# Interface mutations in a minibinder against a MOSC domain-containing protein

The target is a MOSC domain-containing protein from an Omnitrophica bacterium.

Target sequence: MSDQEFSMNPQVISINISDGGIPKYPKDSIQITKAGLFGDKHNHEKHYRVIQAVSIQDIEKLTELKEDGYDLLPGATGENLTVQNLNVNNLEVGALLKFSGGVVLKLSKVRKPCYVLDSIDPKLKEDIDGRCGMYAEVVKEGVLSCNEQILLDI

Starting minibinder: MRRFRPENLGDIVAFLEELLELMRSSDDEEVRERFYREFSNEAMRIIGIFYRRFHEDPDMVRELREIARVRDPEEGLRLLRRAYERFRRQ

Modelled complex:
């Protein structure tokens, strides 16, 4: 009866923005455009804005990092979306994520740890590598709210 | 599937209590591991909800980071419940 999709549906846990840098701070909902989350600033080149419009991290990976001695709250690694039950690093580039409120994202690249993580701990870049989430570009704009369900395109 | 609204902190805390009791009472190790993982992720979700409300309060943020480091589910729940009771009184 229950297969993996019905027992543990992927969902949005936290939506995080900042005026630049880390940590990013949570919002209940946000407007998403082709440029990313409204009000969020990132410090990288403008030509990456579309491809890297949204960054996504699994809450399970933040939880795993407790084993390595870190206490990372949602948004601490600079991710825009903290999600549950998605396992985003195991998804392919090009995968579509359809959010229940209507937003659609397309995974675009593996997120590499950034040097700003050194301010948390010099070893964090190494420890989080390979489980630092993914970037996505925005396919369909709209308002995204916490707790929305995420459907993978079958 | 759950239609539960996650912003209702009292219901989330009650759900964590239920998961802890299911872990304690299960004879199946795979079922216990599943409930532990679900408990851990739900605890991080409630921490995120508190953080969403209180990220400008340095004492609350410090408490939430402490709770996020706790590995024992019973101690984690105790601390979360204490934080919830403080929240209700504000």
């Amino acid at each position: 009866m229950s297969d993996q999709e019905f027992s543990m549906n992927p969902q949005v846990i936290s939506i995080n923005i900042s005026d630049g840098g880390i940590p990013k701070y949570p919002k209940d909902s946000i407007q998403i455009t082709k440029a990313g989350l409204f009000g969020d600033k990132h410090n990288h080149e403008k030509h990456y804005r579309v491809i890297q419009a949204v960054s996504i991290q699994d809450i399970e990976k933040l939880t795993e990092l407790k084993e390595d001695g870190y206490d990372l709250l949602p948004g601490a690694t600079g991710e825009n979306l903290t999600v549950q039950n998605l396992n985003v690093n195991n998804l392919e580039v090009g995968a579509l994520l359809k959010f229940s409120g209507g937003v659609v994202l397309k995974l675009s690249k593996v997120r590499k740890p950034c040097y700003v993580l050194d301010s948390i701990d010099p070893k964090l870049k190494e420890d989080i590598d390979g489980r630092c989430g993914m970037y996505a570009e925005v396919v369909k704009e709209g308002v995204l709210s916490c707790n929305e369900q995420i459907l993978l395109d079958i | 599937m759950r239609r539960f609204r996650p912003e209702n902190l009292g219901d989330i805390v009650a759900f964590l209590e239920e998961l802890l009791e299911l872990m304690r009472s299960s004879d199946d190790e795979e079922v216990r591991e599943r409930f532990y993982r679900e408990f851990s992720n739900e605890a991080m979700r409630i921490i995120g909800i508190f953080y969403r409300r209180f990220h400008e309060d340095p004492d609350m943020v410090r408490e939430l980071r402490e709770i996020a480091r706790v590995r024992d589910p019973e101690e984690g729940l105790r601390l979360l419940r204490r934080a919830y009771e403080r929240f209700r009184r504000q």

All structures and binding outcomes described here come from computation, not from experiment.

## Helix 2 and the region around helix 3

The first mutant has serine in place of binder Glu7, which grazes target Asn147, and histidine in place of Met44, which rests against target Ile59. It is a far poorer predicted binder than the starting design, which remains the template. No reliable pose emerges. Polar histidine may suit Ile59 less well than flexible, nonpolar methionine, but the two mutations cannot be separated.

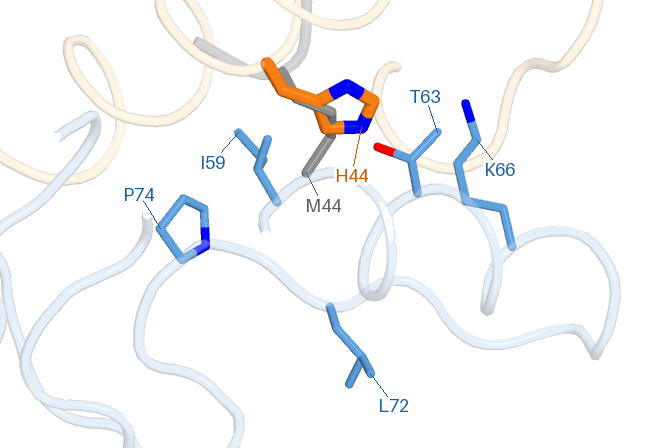
Histidine (orange) in place of Met44 (gray), with the mutant overlaid on the template's pose near target Ile59, Thr63 and Lys66 (blue). Dashes in these pictures mark polar contacts in a single prediction; some don't hold up in repeat predictions, and the text doesn't count them.

Serine in place of binder Leu64 is paired with tyrosine in place of Arg71. The leucine lightly touches target Leu73, and the arginine brushes target Lys66 and Glu67. The modelled interface deteriorates sharply, and the template is kept. The binder cannot be placed confidently; losing a leucine might destabilize helix 3, though tyrosine could also contribute.

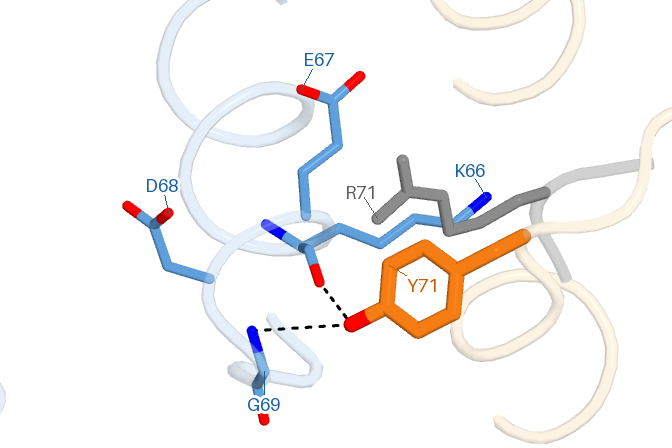
Tyrosine in place of Arg71, beside target Lys66, Glu67, Asp68 and Gly69.

The next mutant carries aspartate in place of binder Glu42, which just reaches target Gln84, and asparagine in place of Val70, whose backbone hydrogen-bonds to target Lys66. The pair is expected to reduce affinity greatly and is dropped. With no dependable pose, contacts cannot show whether the shorter acid or the more polar loop residue is responsible.

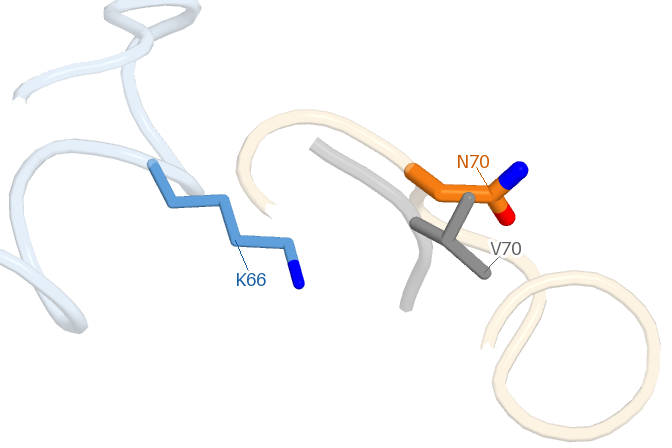
Asparagine in place of Val70, with target Lys66.

## Helix 2 and the N-terminal loop

Lysine in place of binder Arg3, which has no stable contact, accompanies valine in place of Arg45, which lies against target Ile13. This mutant is expected to be a stronger binder and becomes the template. Val45 packs against target Ile59, binder Glu42 gains a hydrogen bond to target Gln84, and Lys3 remains unengaged. A compact nonpolar side chain plausibly suits these isoleucines better than a charged one, although valine is not tested alone.

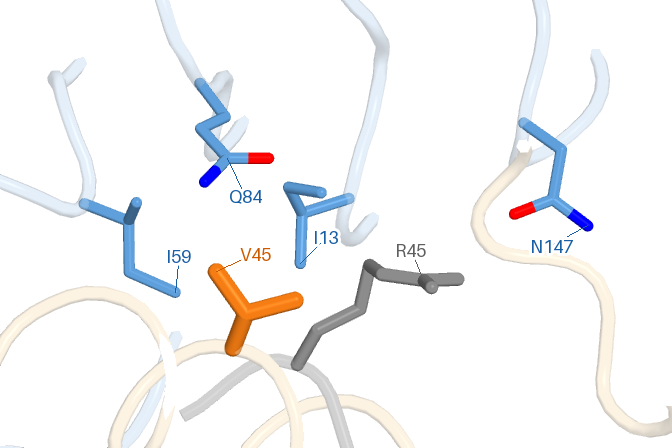
Valine in place of Arg45, among target Ile13, Ile59, Gln84 and Asn147.

Leucine in place of binder Arg2, which contacts target Phe6, comes with alanine in place of Leu22, which has no lasting target partner. Predicted affinity is essentially unchanged, so the template stands. Leu2 only skims target Asn147, while binder Arg71 gains a salt bridge to target Glu67; the loss and gain may offset each other.

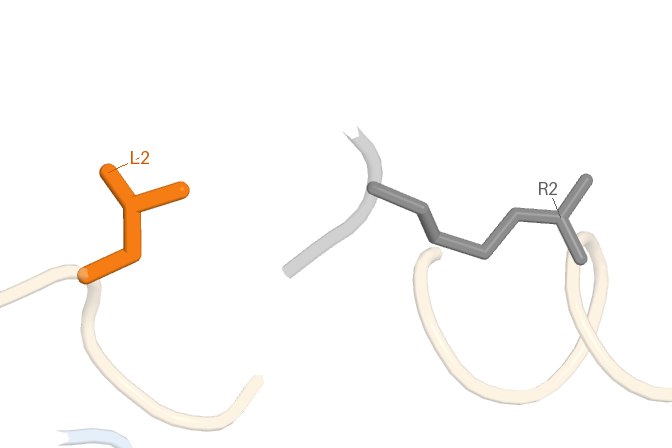
Leucine in place of Arg2, with the template overlaid on the mutant's pose.

Another mutant combines tyrosine in place of binder Phe4, which makes no consistent contact, with valine in place of Tyr51, which sits against target Pro26 and Leu73. It is expected to be a much weaker binder and is discarded. No trustworthy pose is found. Valine is probably too short to cover both nonpolar residues as the ring does, though a cost at position 4 is also possible.

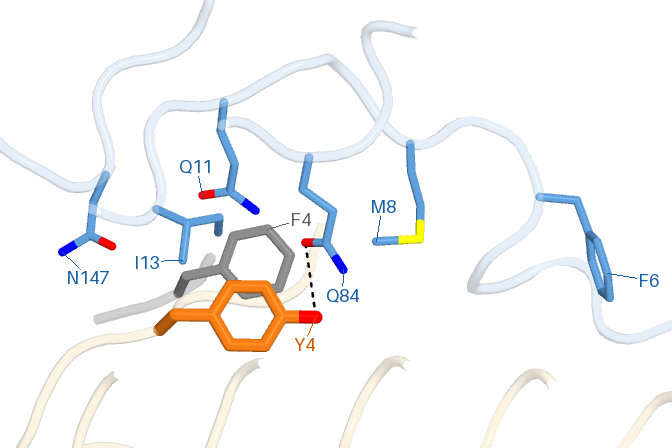
Tyrosine in place of Phe4, near target Phe6, Met8, Gln11 and Asn147.

Glutamine in place of binder Arg5, which brushes target Asn147, is combined with isoleucine in place of Asn41, which leans on target Glu60. The modelled interface improves, and both mutations enter the template. Ile41 keeps the Glu60 contact and adds target Thr63, whereas Gln5 has no steady partner. Isoleucine may fit well against the threonine methyl group and the aliphatic part of the glutamate, but its contribution is not isolated.

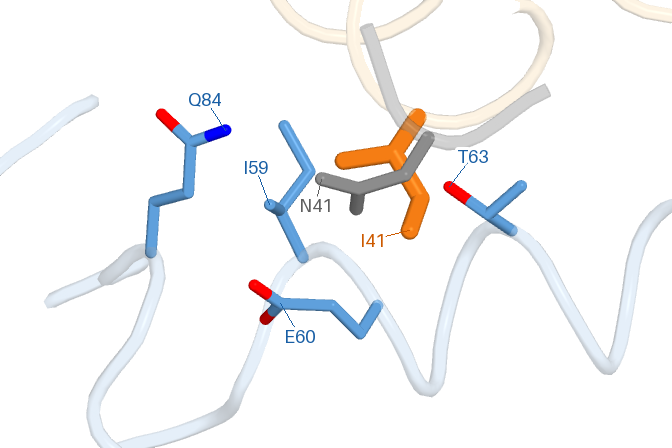
Isoleucine in place of Asn41, with target Ile59, Glu60, Thr63 and Gln84.

## The surface around target Pro26, Leu73 and Pro74

Isoleucine in place of binder His55, which touches target Pro26, is tested with glutamine in place of Ala68, which now only grazes target Lys66, Asp71 and Leu73. The mutant is a comparable predicted binder and is not adopted. Ile55 retains the proline contact, while Gln68 packs against Asp71 and Leu73 and makes a backbone hydrogen bond to Lys66. These firmer contacts bring no evident net benefit.

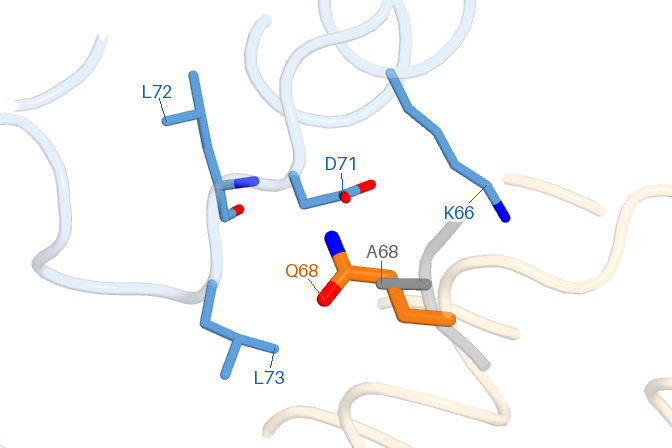
Glutamine in place of Ala68, beside target Lys66, Asp71, Leu72 and Leu73.

Next come glutamine in place of binder Glu7, now without a stable contact, and alanine in place of Gly48, which scarcely reaches target Pro74. Together they are expected to enhance affinity and are carried forward. Ala48 settles against Pro74, Gln7 stays unengaged, and binder Val45 loses its packing with target Ile59. The added methyl group may fill a small gap and steady helix 2, although an effect of Gln7 cannot be excluded.

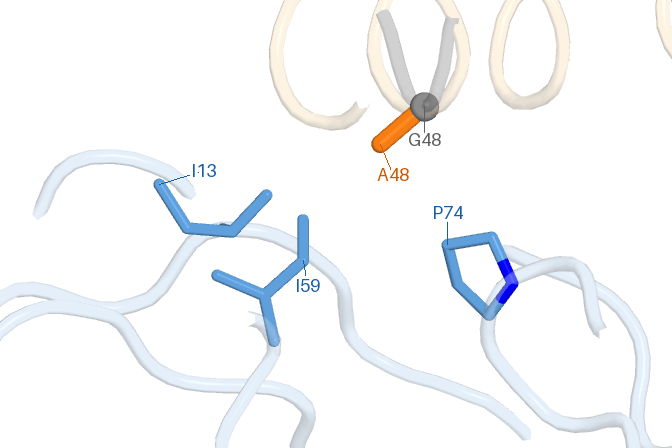
Alanine in place of Gly48, with target Ile13, Ile59 and Pro74.

## Outlying positions and the rim near target Lys66

Glutamate in place of binder Arg24 and glycine in place of Asp27 alter helix 1 and the following loop, at positions with no persistent target contact. The modelled interface holds level, and neither mutation is kept. The new residues also lack partners, which probably explains the tolerance.

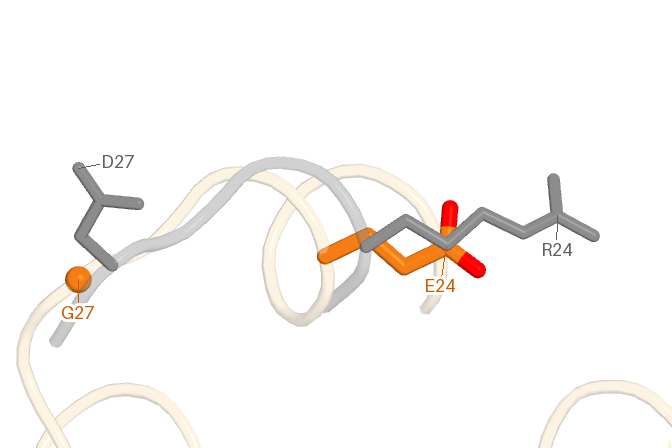
Glutamate in place of Arg24 and glycine in place of Asp27, with no target residue close enough to draw.

Glutamine in place of binder Ile12, which does not engage the target, is joined by isoleucine in place of Val70, now in marginal contact with target Lys66. Expected affinity stays about the same, and the template is unchanged. Gln12 finds no partner, and Ile70 hydrogen-bonds to Lys66 through its backbone. The starting valine also makes this bond, so the larger side chain seems to add little.

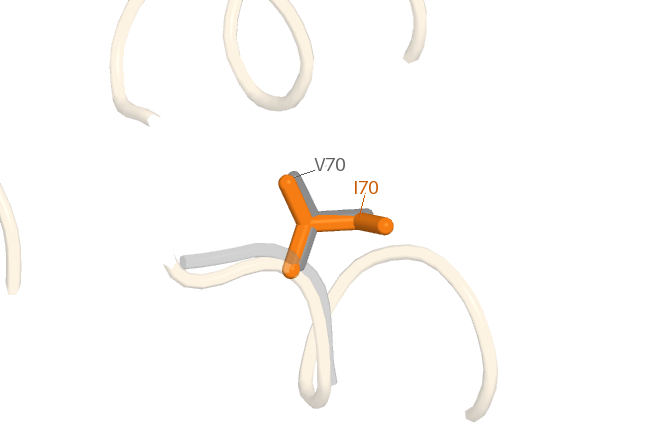
Isoleucine in place of Val70 in the binder.

Histidine in place of binder Phe4, which skims target Met8, is paired with glutamine in place of Arg69, which packs against target Asp71 and forms a salt bridge with it. Predicted binding is similar, and the template is retained. His4 still skims Met8, and Gln69 hydrogen-bonds to the backbone of target Tyr70. Binder Met44 and Val45 gain packing with target Lys66 and Ile59, respectively, perhaps helping to compensate for the lost charge pair.

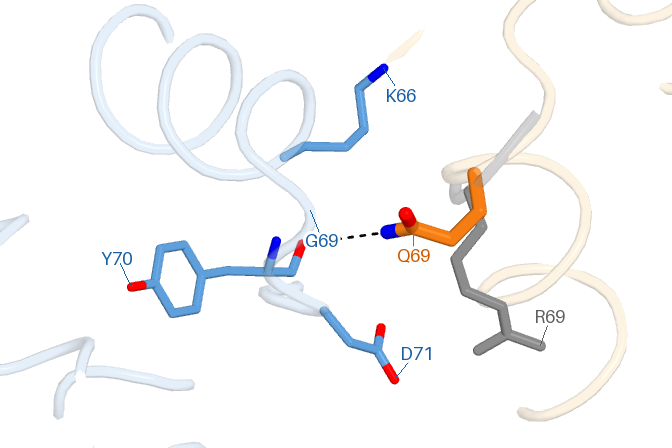
Glutamine in place of Arg69, near target Lys66, Gly69, Tyr70 and Asp71.

## The acidic sites at target Asp28 and Glu67

Asparagine in place of binder Pro6, currently without a firm contact, comes with tryptophan in place of Arg52. This arginine lies against target Pro26, Lys27, Asp28 and Cys146, forms a salt bridge with Asp28 and hydrogen-bonds to the backbone of target Ile13. The mutant is a far poorer predicted binder and is set aside. Trp52 packs along Pro26 to Asp28 and hydrogen-bonds to Asp28, but the salt bridge and the Ile13 and Cys146 contacts disappear. Those losses are a likely cause, although Asn6, itself unengaged, could alter the loop.

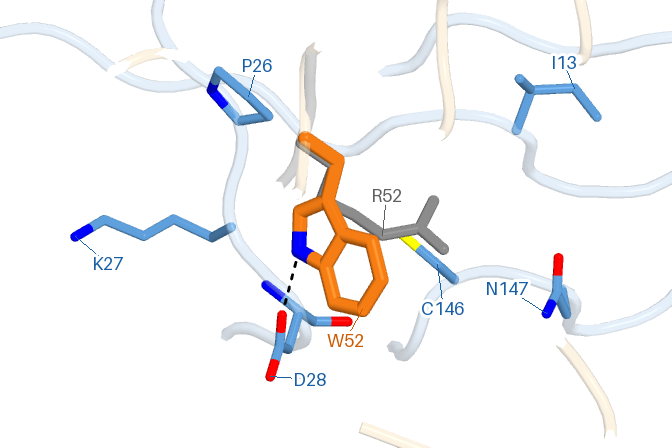
Tryptophan in place of Arg52, among target Ile13, Pro26, Lys27, Asp28 and Cys146.

Arginine in place of binder Tyr36 and leucine in place of Arg71 change two partners of target Glu67. The tyrosine packs against it and hydrogen-bonds to it, while Arg71 supplies a salt bridge and a hydrogen bond to its backbone. The modelled interface is about as good as before, so the template stays. Arg36 takes over the salt bridge and Leu71 the packing, an exchange of roles that may explain the result. Binder Ser40 also gains a hydrogen bond to Glu67, and Met44 gains packing with target Lys66.

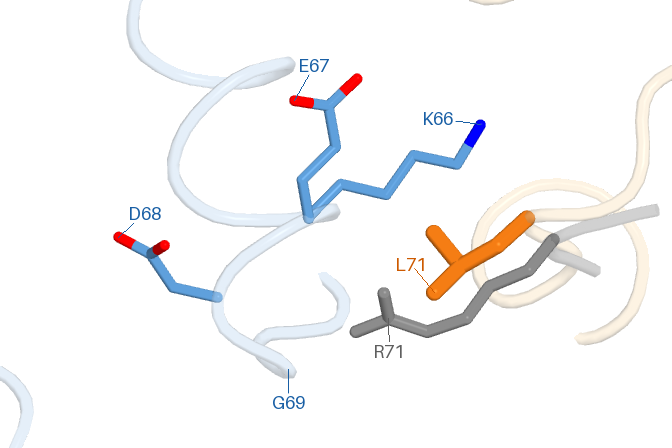
Leucine in place of Arg71, beside target Lys66, Glu67, Asp68 and Gly69.

Tyrosine in place of binder Phe4, which grazes target Met8, is now combined with histidine in place of Arg52, the salt-bridge partner of target Asp28 that also contacts Ile13, Pro26, Lys27 and Cys146. The pair is expected to reduce affinity and is not kept. The pose shifts, and Tyr4 meets target Asn147. Like tryptophan, His52 packs along Pro26 to Asp28 and hydrogen-bonds to Asp28 but loses the other interactions. Arginine's reach and charge appear important, though neither replacement is tested alone.

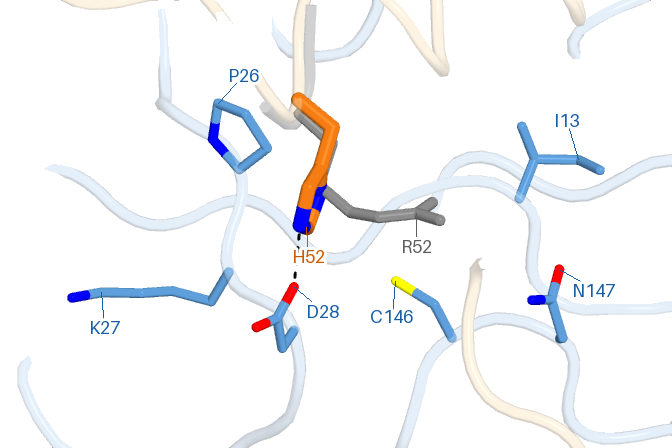
Histidine in place of Arg52, among target Ile13, Pro26, Lys27, Asp28 and Cys146.

## The interface as a whole

The best design carries Lys3, Gln5, Gln7, Ile41, Val45 and Ala48. It is expected to be a much stronger binder than the starting design, and its interface is modelled with confidence.

Final minibinder: MRKFQPQNLGDIVAFLEELLELMRSSDDEEVRERFYREFSIEAMVIIAIFYRRFHEDPDMVRELREIARVRDPEEGLRLLRRAYERFRRQ

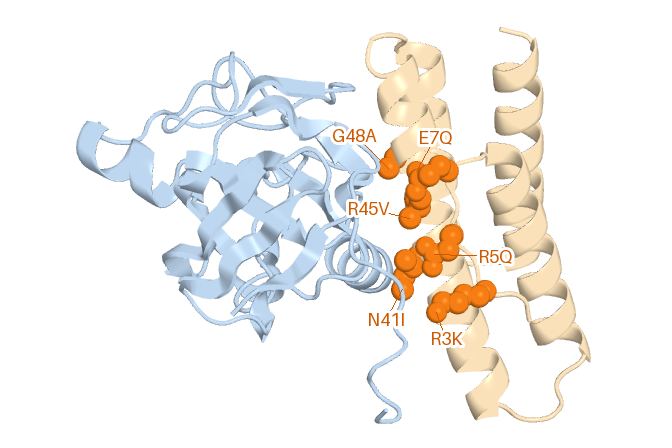
The final complex, with the target in pale blue, the binder in pale orange and the mutated side chains as orange spheres.

The predictions favor a largely nonpolar face on binder helix 2: Ile41 against target Glu60 and Thr63, Met44 against Ile59 and Thr63, Val45 against Ile13, a small Ala48 against Pro74, and an aromatic Tyr51 across Pro26 and Leu73. Around this face they favor polar partners, particularly binder Arg52 for target Asp28 and the Ile13 backbone. Binder Glu42 pairs with target Gln84, Arg65 and Arg69 with target Asp71, and Tyr36 and Arg71 with target Glu67.

Binder positions 36, 55, 68, 69, 70 and 71 tolerate some replacements that preserve or exchange contacts. The predictions argue against histidine at 44, valine at 51, and tryptophan or histidine at 52, although each is seen only alongside another mutation. They also disfavor serine at 64 paired with tyrosine at 71, and aspartate at 42 paired with asparagine at 70.